Engineer: Which surface does the binder cover? The target is a DUF302 domain-containing protein, and the binder is a nanobody.

Target sequence: MQEAEEAITAALKDVGFGILTRIDVAETLKKKIDLDRAPYVILGACNPKIAGHAIGMEADLGLLLPCNVVVRINDAGATEVAVVNAMQMLSVVGRNDMLEMAMQVNGLMKQALAAVAK

Starting nanobody: QLQLQESGPGLVKPSETLSLTCTVSGGSKIIRNDLWGWIRQPPGKGLEWIGHIDDDGSTDYNPSLENRVTISVDTSKNQFSLKLSSVTAADTAVYYCARGLITPLAISLNLSDYRGQGTLVTVSS

The predicted pose of the binder on its target:
Amino acid sequence: MQEAEEAITAALKDVGFGILTRIDVAETLKKKIDLDRAPYVILGACNPKIAGHAIGMEADLGLLLPCNVVVRINDAGATEVAVVNAMQMLSVVGRNDMLEMAMQVNGLMKQALAAVAK
Amino acid sequence: QLQLQESGPGLVKPSETLSLTCTVSGGSKIIRNDLWGWIRQPPGKGLEWIGHIDDDGSTDYNPSLENRVTISVDTSKNQFSLKLSSVTAADTAVYYCARGLITPLAISLNLSDYRGQGTLVTVSS
Repeated sequence: MQEAEEAITAALKDVGFGILTRIDVAETLKKKIDLDRAPYVILGACNPKIAGHAIGMEADLGLLLPCNVVVRINDAGATEVAVVNAMQMLSVVGRNDMLEMAMQVNGLMKQALAAVAK
Repeated sequence: QLQLQESGPGLVKPSETLSLTCTVSGGSKIIRNDLWGWIRQPPGKGLEWIGHIDDDGSTDYNPSLENRVTISVDTSKNQFSLKLSSVTAADTAVYYCARGLITPLAISLNLSDYRGQGTLVTVSS
């Protein structure tokens, strides 16, 4: 878990995304409702240039930001790293002029995922 | 169990084309929205993403390499391939093939089995 979180954080930085938020979901659920679950962390990743341009295009886009990343342990005990699919997320906005940006974000996320070492 | 195995020449001459094949095997069927890709690790350096191909044939390449890279898939053989043209000594690396998933919600990796064992390719005269 911790090694994967560190690896994806470093990989995201290399493609211009810094981590702005971190939510330990397993810890929060244990504290709030005494629920035990496998490790689950949400990281909020942001590329300031892309985010600034996107908010300039669509003022309320912050409802869909930052780009969330999940690091979790699955039912088989393996670590999974998942990033939001920006093509589908931004399709909610209904603007064709955001398609190229969504493709750019997905490309950078794919680069970061490919660079994560186990 | 999904398995990925790299194959191809371990030695390539400068200016020639590096050509590798990844064979996908195992009991599990690969459903649509898979990402098939190549990464490499030069000696003493970190992993570098080369590119990938979706199951519908769409490609996405590292901009620093995009003029030299072709990734293709042969579904009849459960294989996908890398061609990297005009190689130099800087292209010497361990090359890995890799698998990711893309769904409407997410692009993801399972870190226990996302890549093959790797194959060293040396670019030398």

Analyst: It covers a strand of the target and the neighbouring helix, out to the chain's end. All structures and binding outcomes here come from computation, not measurement. Numbering is sequential along each chain, with no antibody scheme.

The binder's CDR3 loop lies along the strand, where its Leu105, Ile107, Leu109 and Leu111 make backbone hydrogen bonds with target Asn85, Val83, Val81 and Thr79, respectively. On the helix, binder Leu35 and His52 rest against target Lys110, while framework residues cover target Gln111, Ala114 and, just beyond, Ala117. This design is the running best at the outset.

Engineer: In the first round, does histidine in place of Leu105 make the binder less effective?

Analyst: Yes, far less effective, by prediction. Leu105 pairs its backbone with target Asn85, and the variant has no reliable pose. Histidine could make the same backbone bond, so its greater polarity or different shape may be the difficulty.

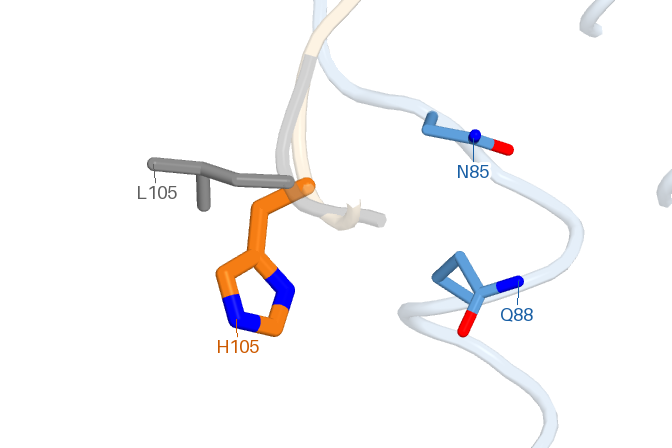
Histidine (orange) in place of binder Leu105 (gray), with target Asn85 and Gln88 in blue. In every panel, a dashed line is a polar contact in that particular model; the text goes by what most predictions agree on, which may be fewer bonds.

Engineer: Take glycine in place of Pro104 with alanine in place of Ser112. Is the effect on affinity positive, negative or null?

Analyst: Strongly negative in the model. Binder Pro104 sits against target Gln88, and binder Ser112 grazes target Ala78 and Lys118. No convincing complex emerges after the edits. Trading rigid proline for flexible glycine may loosen CDR3, but neither edit is isolated.

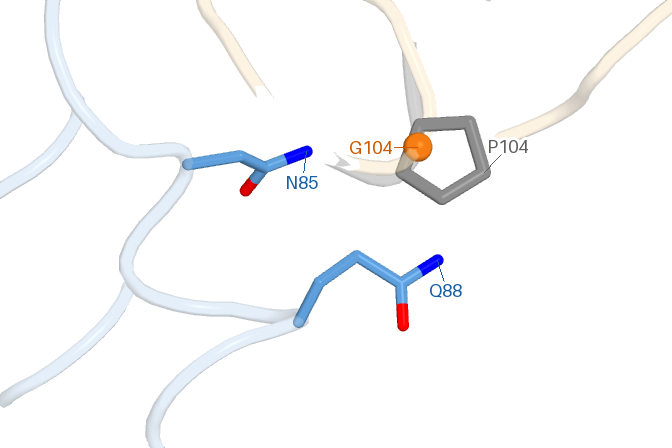
Glycine in place of binder Pro104, near target Asn85 and Gln88.

Engineer: Tell me whether binding rises with glycine in place of Asp113.

Analyst: No, predicted binding falls sharply. This CDR3 aspartate has no lasting contact with the target, yet the variant cannot be placed with confidence. The contacts don't explain it, though glycine might unsettle the loop.

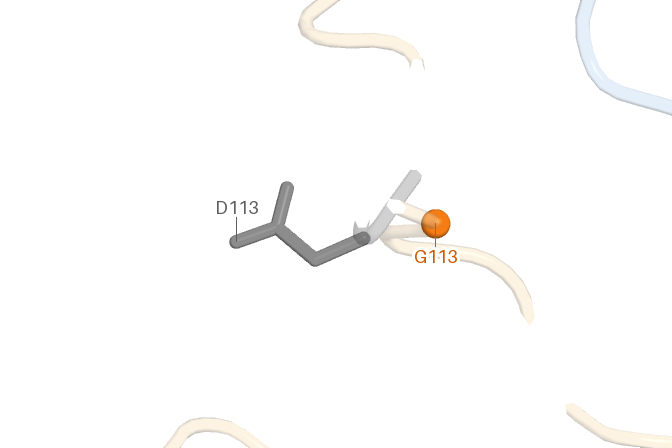
Glycine in place of binder Asp113, with no target residue close enough to draw.

Engineer: What happens to affinity with glutamate in place of His52, in CDR2?

Analyst: Predicted affinity falls. Binder His52 leans on target Lys110, and with glutamate the pose becomes uncertain. An acid beside a lysine looks attractive, but the ring may supply packing that glutamate cannot replace.

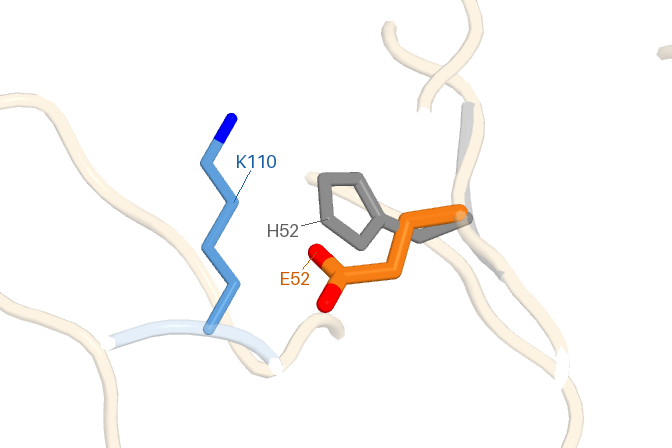
Glutamate in place of binder His52, laid onto the earlier pose beside target Lys110.

Engineer: Does isoleucine in place of Leu109 help or hurt?

Analyst: It is predicted to help greatly, and this becomes the running best. Both side chains touch target Leu113, and the backbone bond to target Val81 stays. Elsewhere, target Lys110 gains packing from binder Trp49 and a salt bridge from binder Asp60, while binder Leu47 leaves target Ala117. Isoleucine branches next to the backbone and favors an extended chain, which plausibly suits this strand pairing.

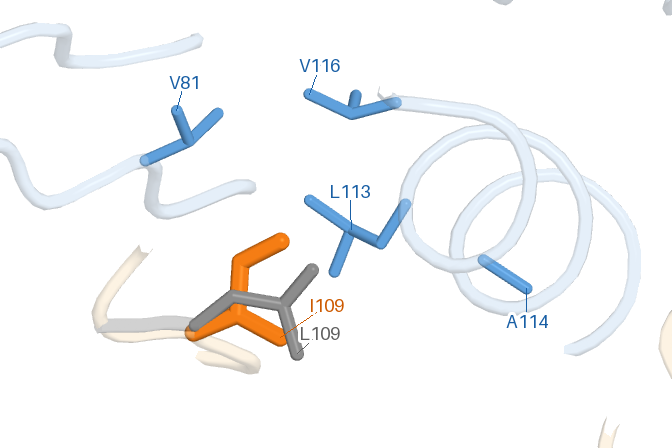
Isoleucine in place of binder Leu109, among target Val81, Leu113, Ala114 and Val116.

Engineer: Does serine in place of Ile102, together with leucine in place of Ile109, leave the binder less effective?

Analyst: Yes, it is computed to be far less effective, with no dependable pose. Binder Ile102 only brushes target Asn85, whereas binder Ile109 engages target Val81 and Leu113. Restoring leucine undoes the previous gain, so serine's share of the loss is unclear.

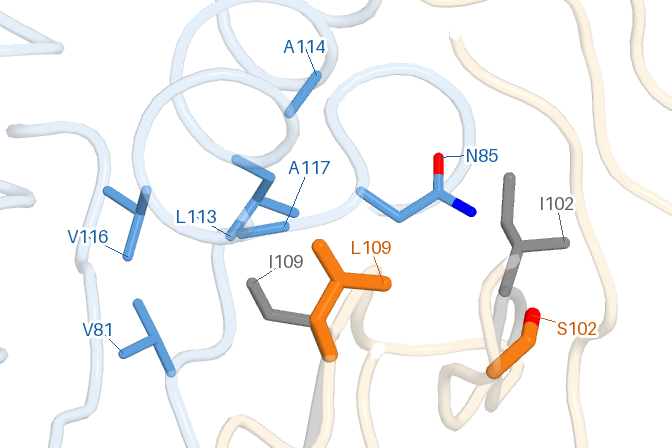
Serine in place of binder Ile102 and leucine in place of Ile109, with target Val81, Asn85 and Leu113.

Engineer: Is methionine in place of Ile107 positive, negative or null for affinity?

Analyst: Negative, as modelled. Binder Ile107 fits between strand and helix, touching target Val83, Asn106, Lys110 and Leu113. Methionine keeps the backbone bond and most of that packing but misses target Leu113, and binder Trp49 and Asp60 release target Lys110. A flexible, unbranched chain seems to fill this space less well.

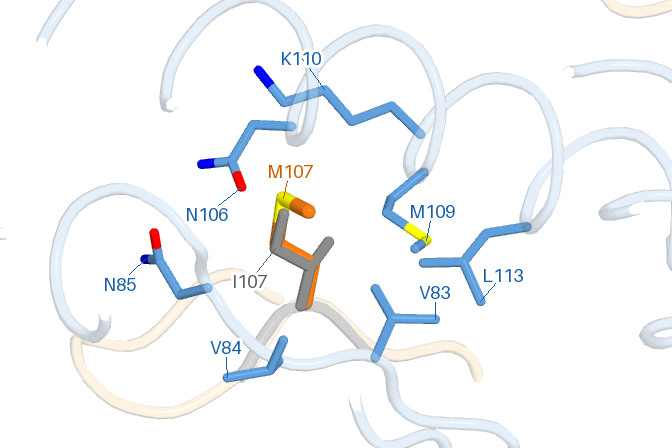
Methionine in place of binder Ile107, among target Val83, Asn106, Lys110 and Leu113.

Engineer: Does binding rise with tyrosine in place of Leu35 and arginine in place of Leu101?

Analyst: Yes, it is expected to rise, and both edits join Ile109 in the running best. In CDR1, Leu35 by now only skims target Lys110, whereas tyrosine lies against it. That lysine gains a salt bridge with binder Asp54 and loses binder Trp49 and Asp60. Binder Leu111 and Arg115 also pick up target Ala117 and Lys118, respectively. Neither residue at binder position 101 holds a steady contact. A ring along the lysine's hydrocarbon stem is a plausible cause, but the edits share the credit.

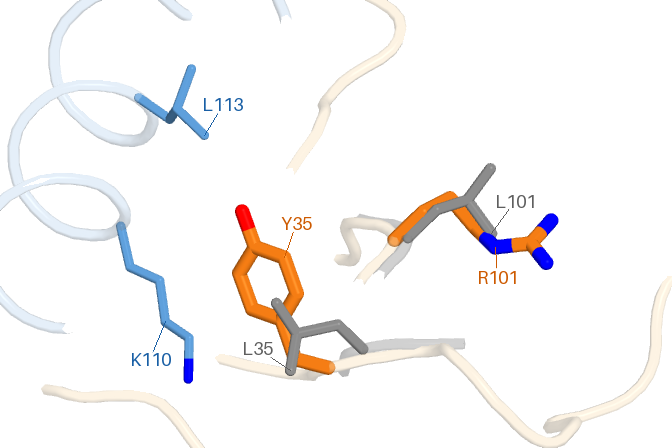
Tyrosine in place of binder Leu35 and arginine in place of Leu101, with target Lys110 and Leu113.

Engineer: What becomes of affinity with threonine in place of Ala106 and leucine in place of Ile109?

Analyst: Modelled affinity falls steeply. Binder Ala106 lightly touches the target from Ala82 to Asn85, and threonine settles against Ala82. Leucine keeps isoleucine's partners, but binder Leu111 and Tyr114 both lose target Ala117 while gaining other contacts. This round alone cannot divide the blame.

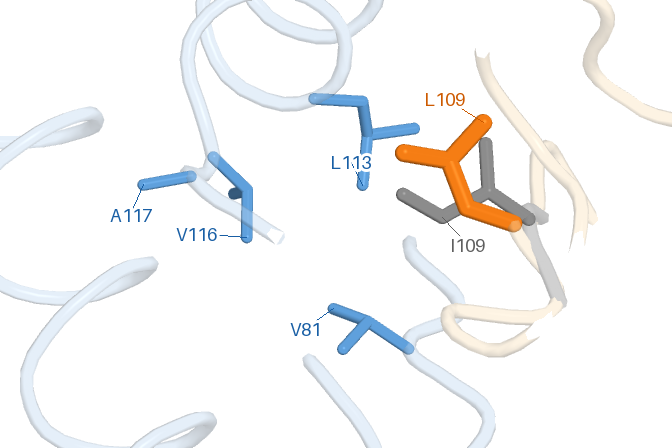
Leucine in place of binder Ile109, with target Val81, Leu113, Val116 and Ala117.

Engineer: Does threonine in place of Ile107 help or hurt?

Analyst: It hurts predicted binding. The backbone bond to target Val83 survives, but the side chain reaches only target Leu113, giving up Val83, Asn106 and Lys110. Threonine is branched like isoleucine but smaller and polar, so branching alone appears insufficient.

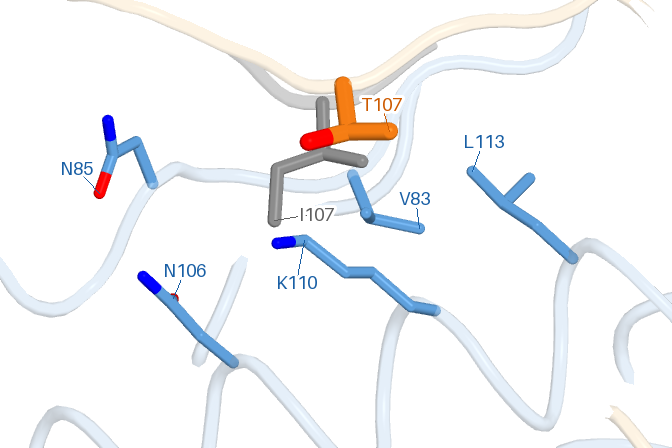
Threonine in place of binder Ile107, among target Val83, Asn106, Lys110 and Leu113.

Engineer: Does leucine in place of Ile109, by itself, make the binder less effective?

Analyst: Yes, less effective in the prediction. Contacts with target Val81 and Leu113 persist, but binder Leu111 and Tyr114 again shift off target Ala117. The loss is smaller than when threonine at binder position 106 accompanies it, which suggests that the threonine carries its own cost.

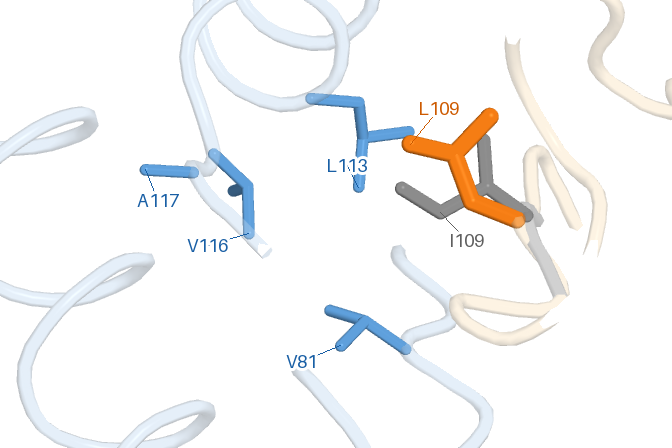
Leucine in place of binder Ile109, beside target Val81, Leu113, Val116 and Ala117.

Engineer: And histidine in place of Ile109: positive, negative or null?

Analyst: The computed effect is negative. Histidine keeps isoleucine's contacts and even adds a hydrogen bond to the backbone of target Leu113. However, binder Ile39 and Tyr114 lose target Ala114, and binder Leu111 loses target Ala117. The extra bond apparently cannot pay for putting a polar ring in a hydrophobic spot.

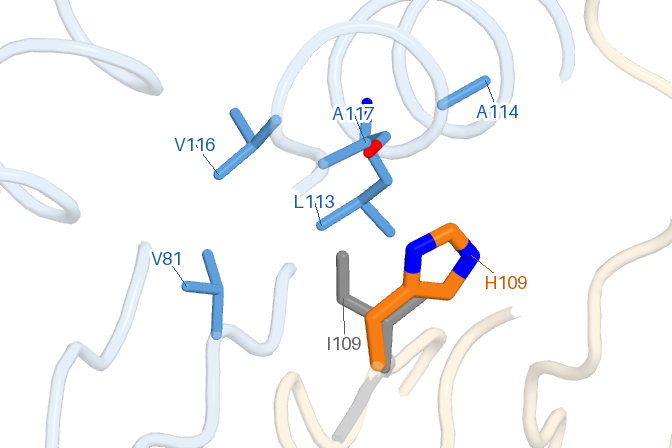
Histidine in place of binder Ile109, near target Val81, Leu113, Ala114 and Ala117.

Engineer: Tell me whether binding rises with threonine in place of Asp60 and tryptophan in place of Tyr114.

Analyst: No, predicted binding stays about flat, and neither edit is kept. Binder position 60 loses a faint touch on target Gly107. Where tyrosine covers target Ala114 and Ala117, tryptophan bonds to the backbone of target Val116 and rests on target Lys118. The exchanges may simply balance.

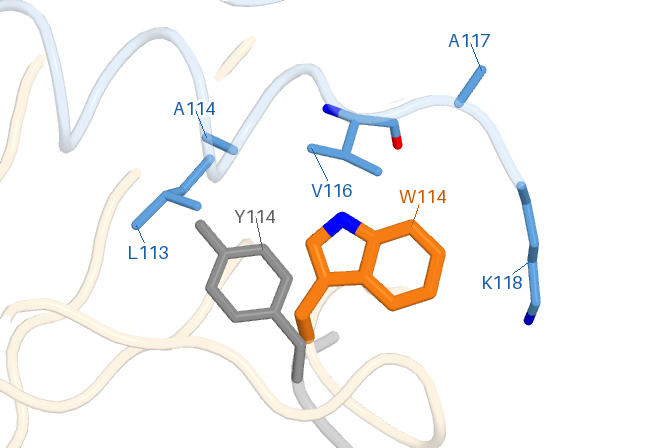
Tryptophan in place of binder Tyr114, with target Ala114, Val116, Ala117 and Lys118.

Engineer: What happens to affinity with leucine in place of Pro104 and phenylalanine in place of Leu105?

Analyst: It is expected to fall. The new residues retain the packing against target Gln88 and the backbone bond with target Asn85, so the contacts offer no explanation. Losing proline's rigidity or adding a bulky ring could each contribute.

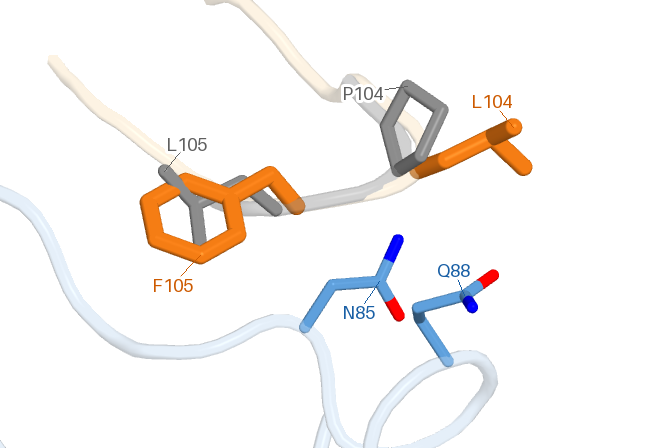
Leucine in place of binder Pro104 and phenylalanine in place of Leu105, near target Asn85 and Gln88.

Engineer: Does alanine in place of Ile31, in CDR1, help or hurt?

Analyst: It helps, by prediction, and enters the running best. Neither residue holds on to the target, so the effect is presumably indirect. Binder Leu47 gains target Ala115, binder Ile109 gains target Val116, and binder Leu111 moves from target Val116 and Ala117 to Val81. Binder Tyr114 comes off target Ala114.

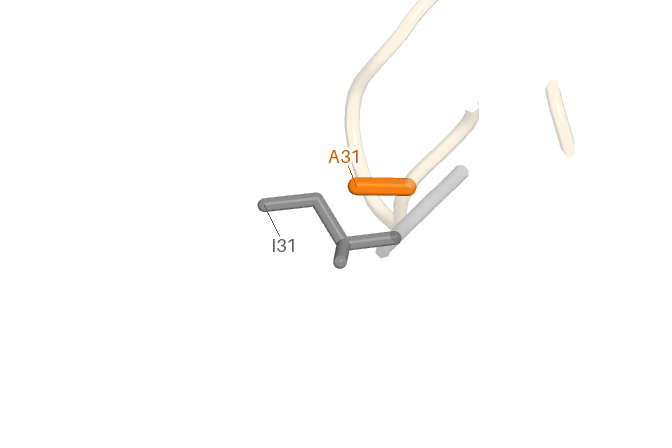
Alanine in place of binder Ile31, with no target residue close enough to draw.

Engineer: Do tryptophan in place of Tyr35 and valine in place of Tyr114 render the binder less effective?

Analyst: Yes, far less effective, as modelled. Tryptophan keeps target Lys110 and adds target Leu113. Binder Tyr114, however, now lies against target Val116 and Lys118 and hydrogen-bonds to their backbones, and valine keeps none of this. Its short, nonpolar side chain is the likelier culprit, though the edits are not separated.

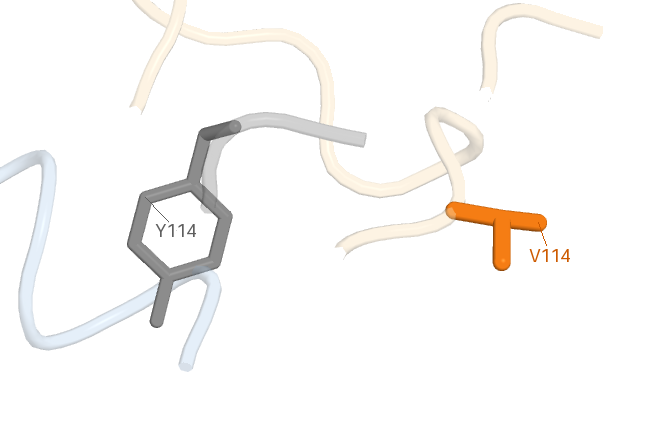
Valine in place of binder Tyr114, with the old binder laid onto the new pose and no target residue close enough to draw.

Engineer: Is the effect of glycine in place of Ser108 positive, negative or null?

Analyst: Roughly null in the prediction, so serine stays. It rests on target Ala82, while glycine only grazes target Val81, Ala82 and Leu113. Side chains alternate direction along a strand, so this one probably faces away from the groove that its neighbours fill.

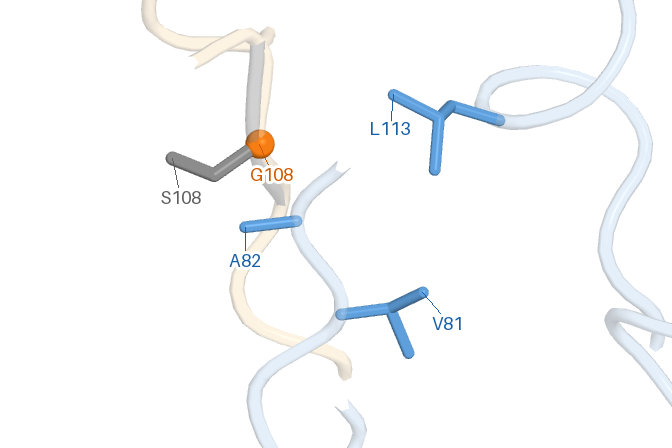
Glycine in place of binder Ser108, near target Val81, Ala82 and Leu113.

Engineer: Which design ranks best overall?

Analyst: The one with alanine in place of Ile31, tyrosine in place of Leu35, arginine in place of Leu101 and isoleucine in place of Leu109. Its predicted binding is far better than the start's, and its interface is modelled with confidence.

Its sequence: QLQLQESGPGLVKPSETLSLTCTVSGGSKIARNDYWGWIRQPPGKGLEWIGHIDDDGSTDYNPSLENRVTISVDTSKNQFSLKLSSVTAADTAVYYCARGRITPLAISINLSDYRGQGTLVTVSS

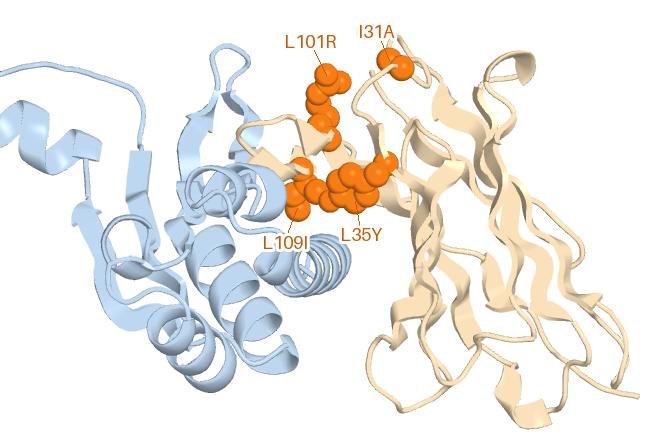
The whole complex, with the target pale blue, the binder pale orange and the side chains that differ from the start as orange spheres.

Engineer: What does this target want from a binder?

Analyst: The predictions favor a CDR3 that pairs its backbone with target Thr79, Val81, Val83 and Asn85 and sets hydrophobic side chains between strand and helix. In the binder, isoleucine beats methionine and threonine at 107, and leucine and histidine at 109, with Leu111 continuing the row.

The favored design surrounds target Lys110 with the rings of binder Tyr35 and His52 and the charge of binder Asp54. At binder position 114, a large aromatic that can donate a hydrogen bond appears to suit the target's tail.

The predictions disfavor histidine at binder position 105, glutamate at 52 and glycine at 113, even though that last position makes no steady contact. With less certainty, since those edits come in pairs, they also argue against replacing binder Pro104, putting threonine at 106 or shrinking Tyr114.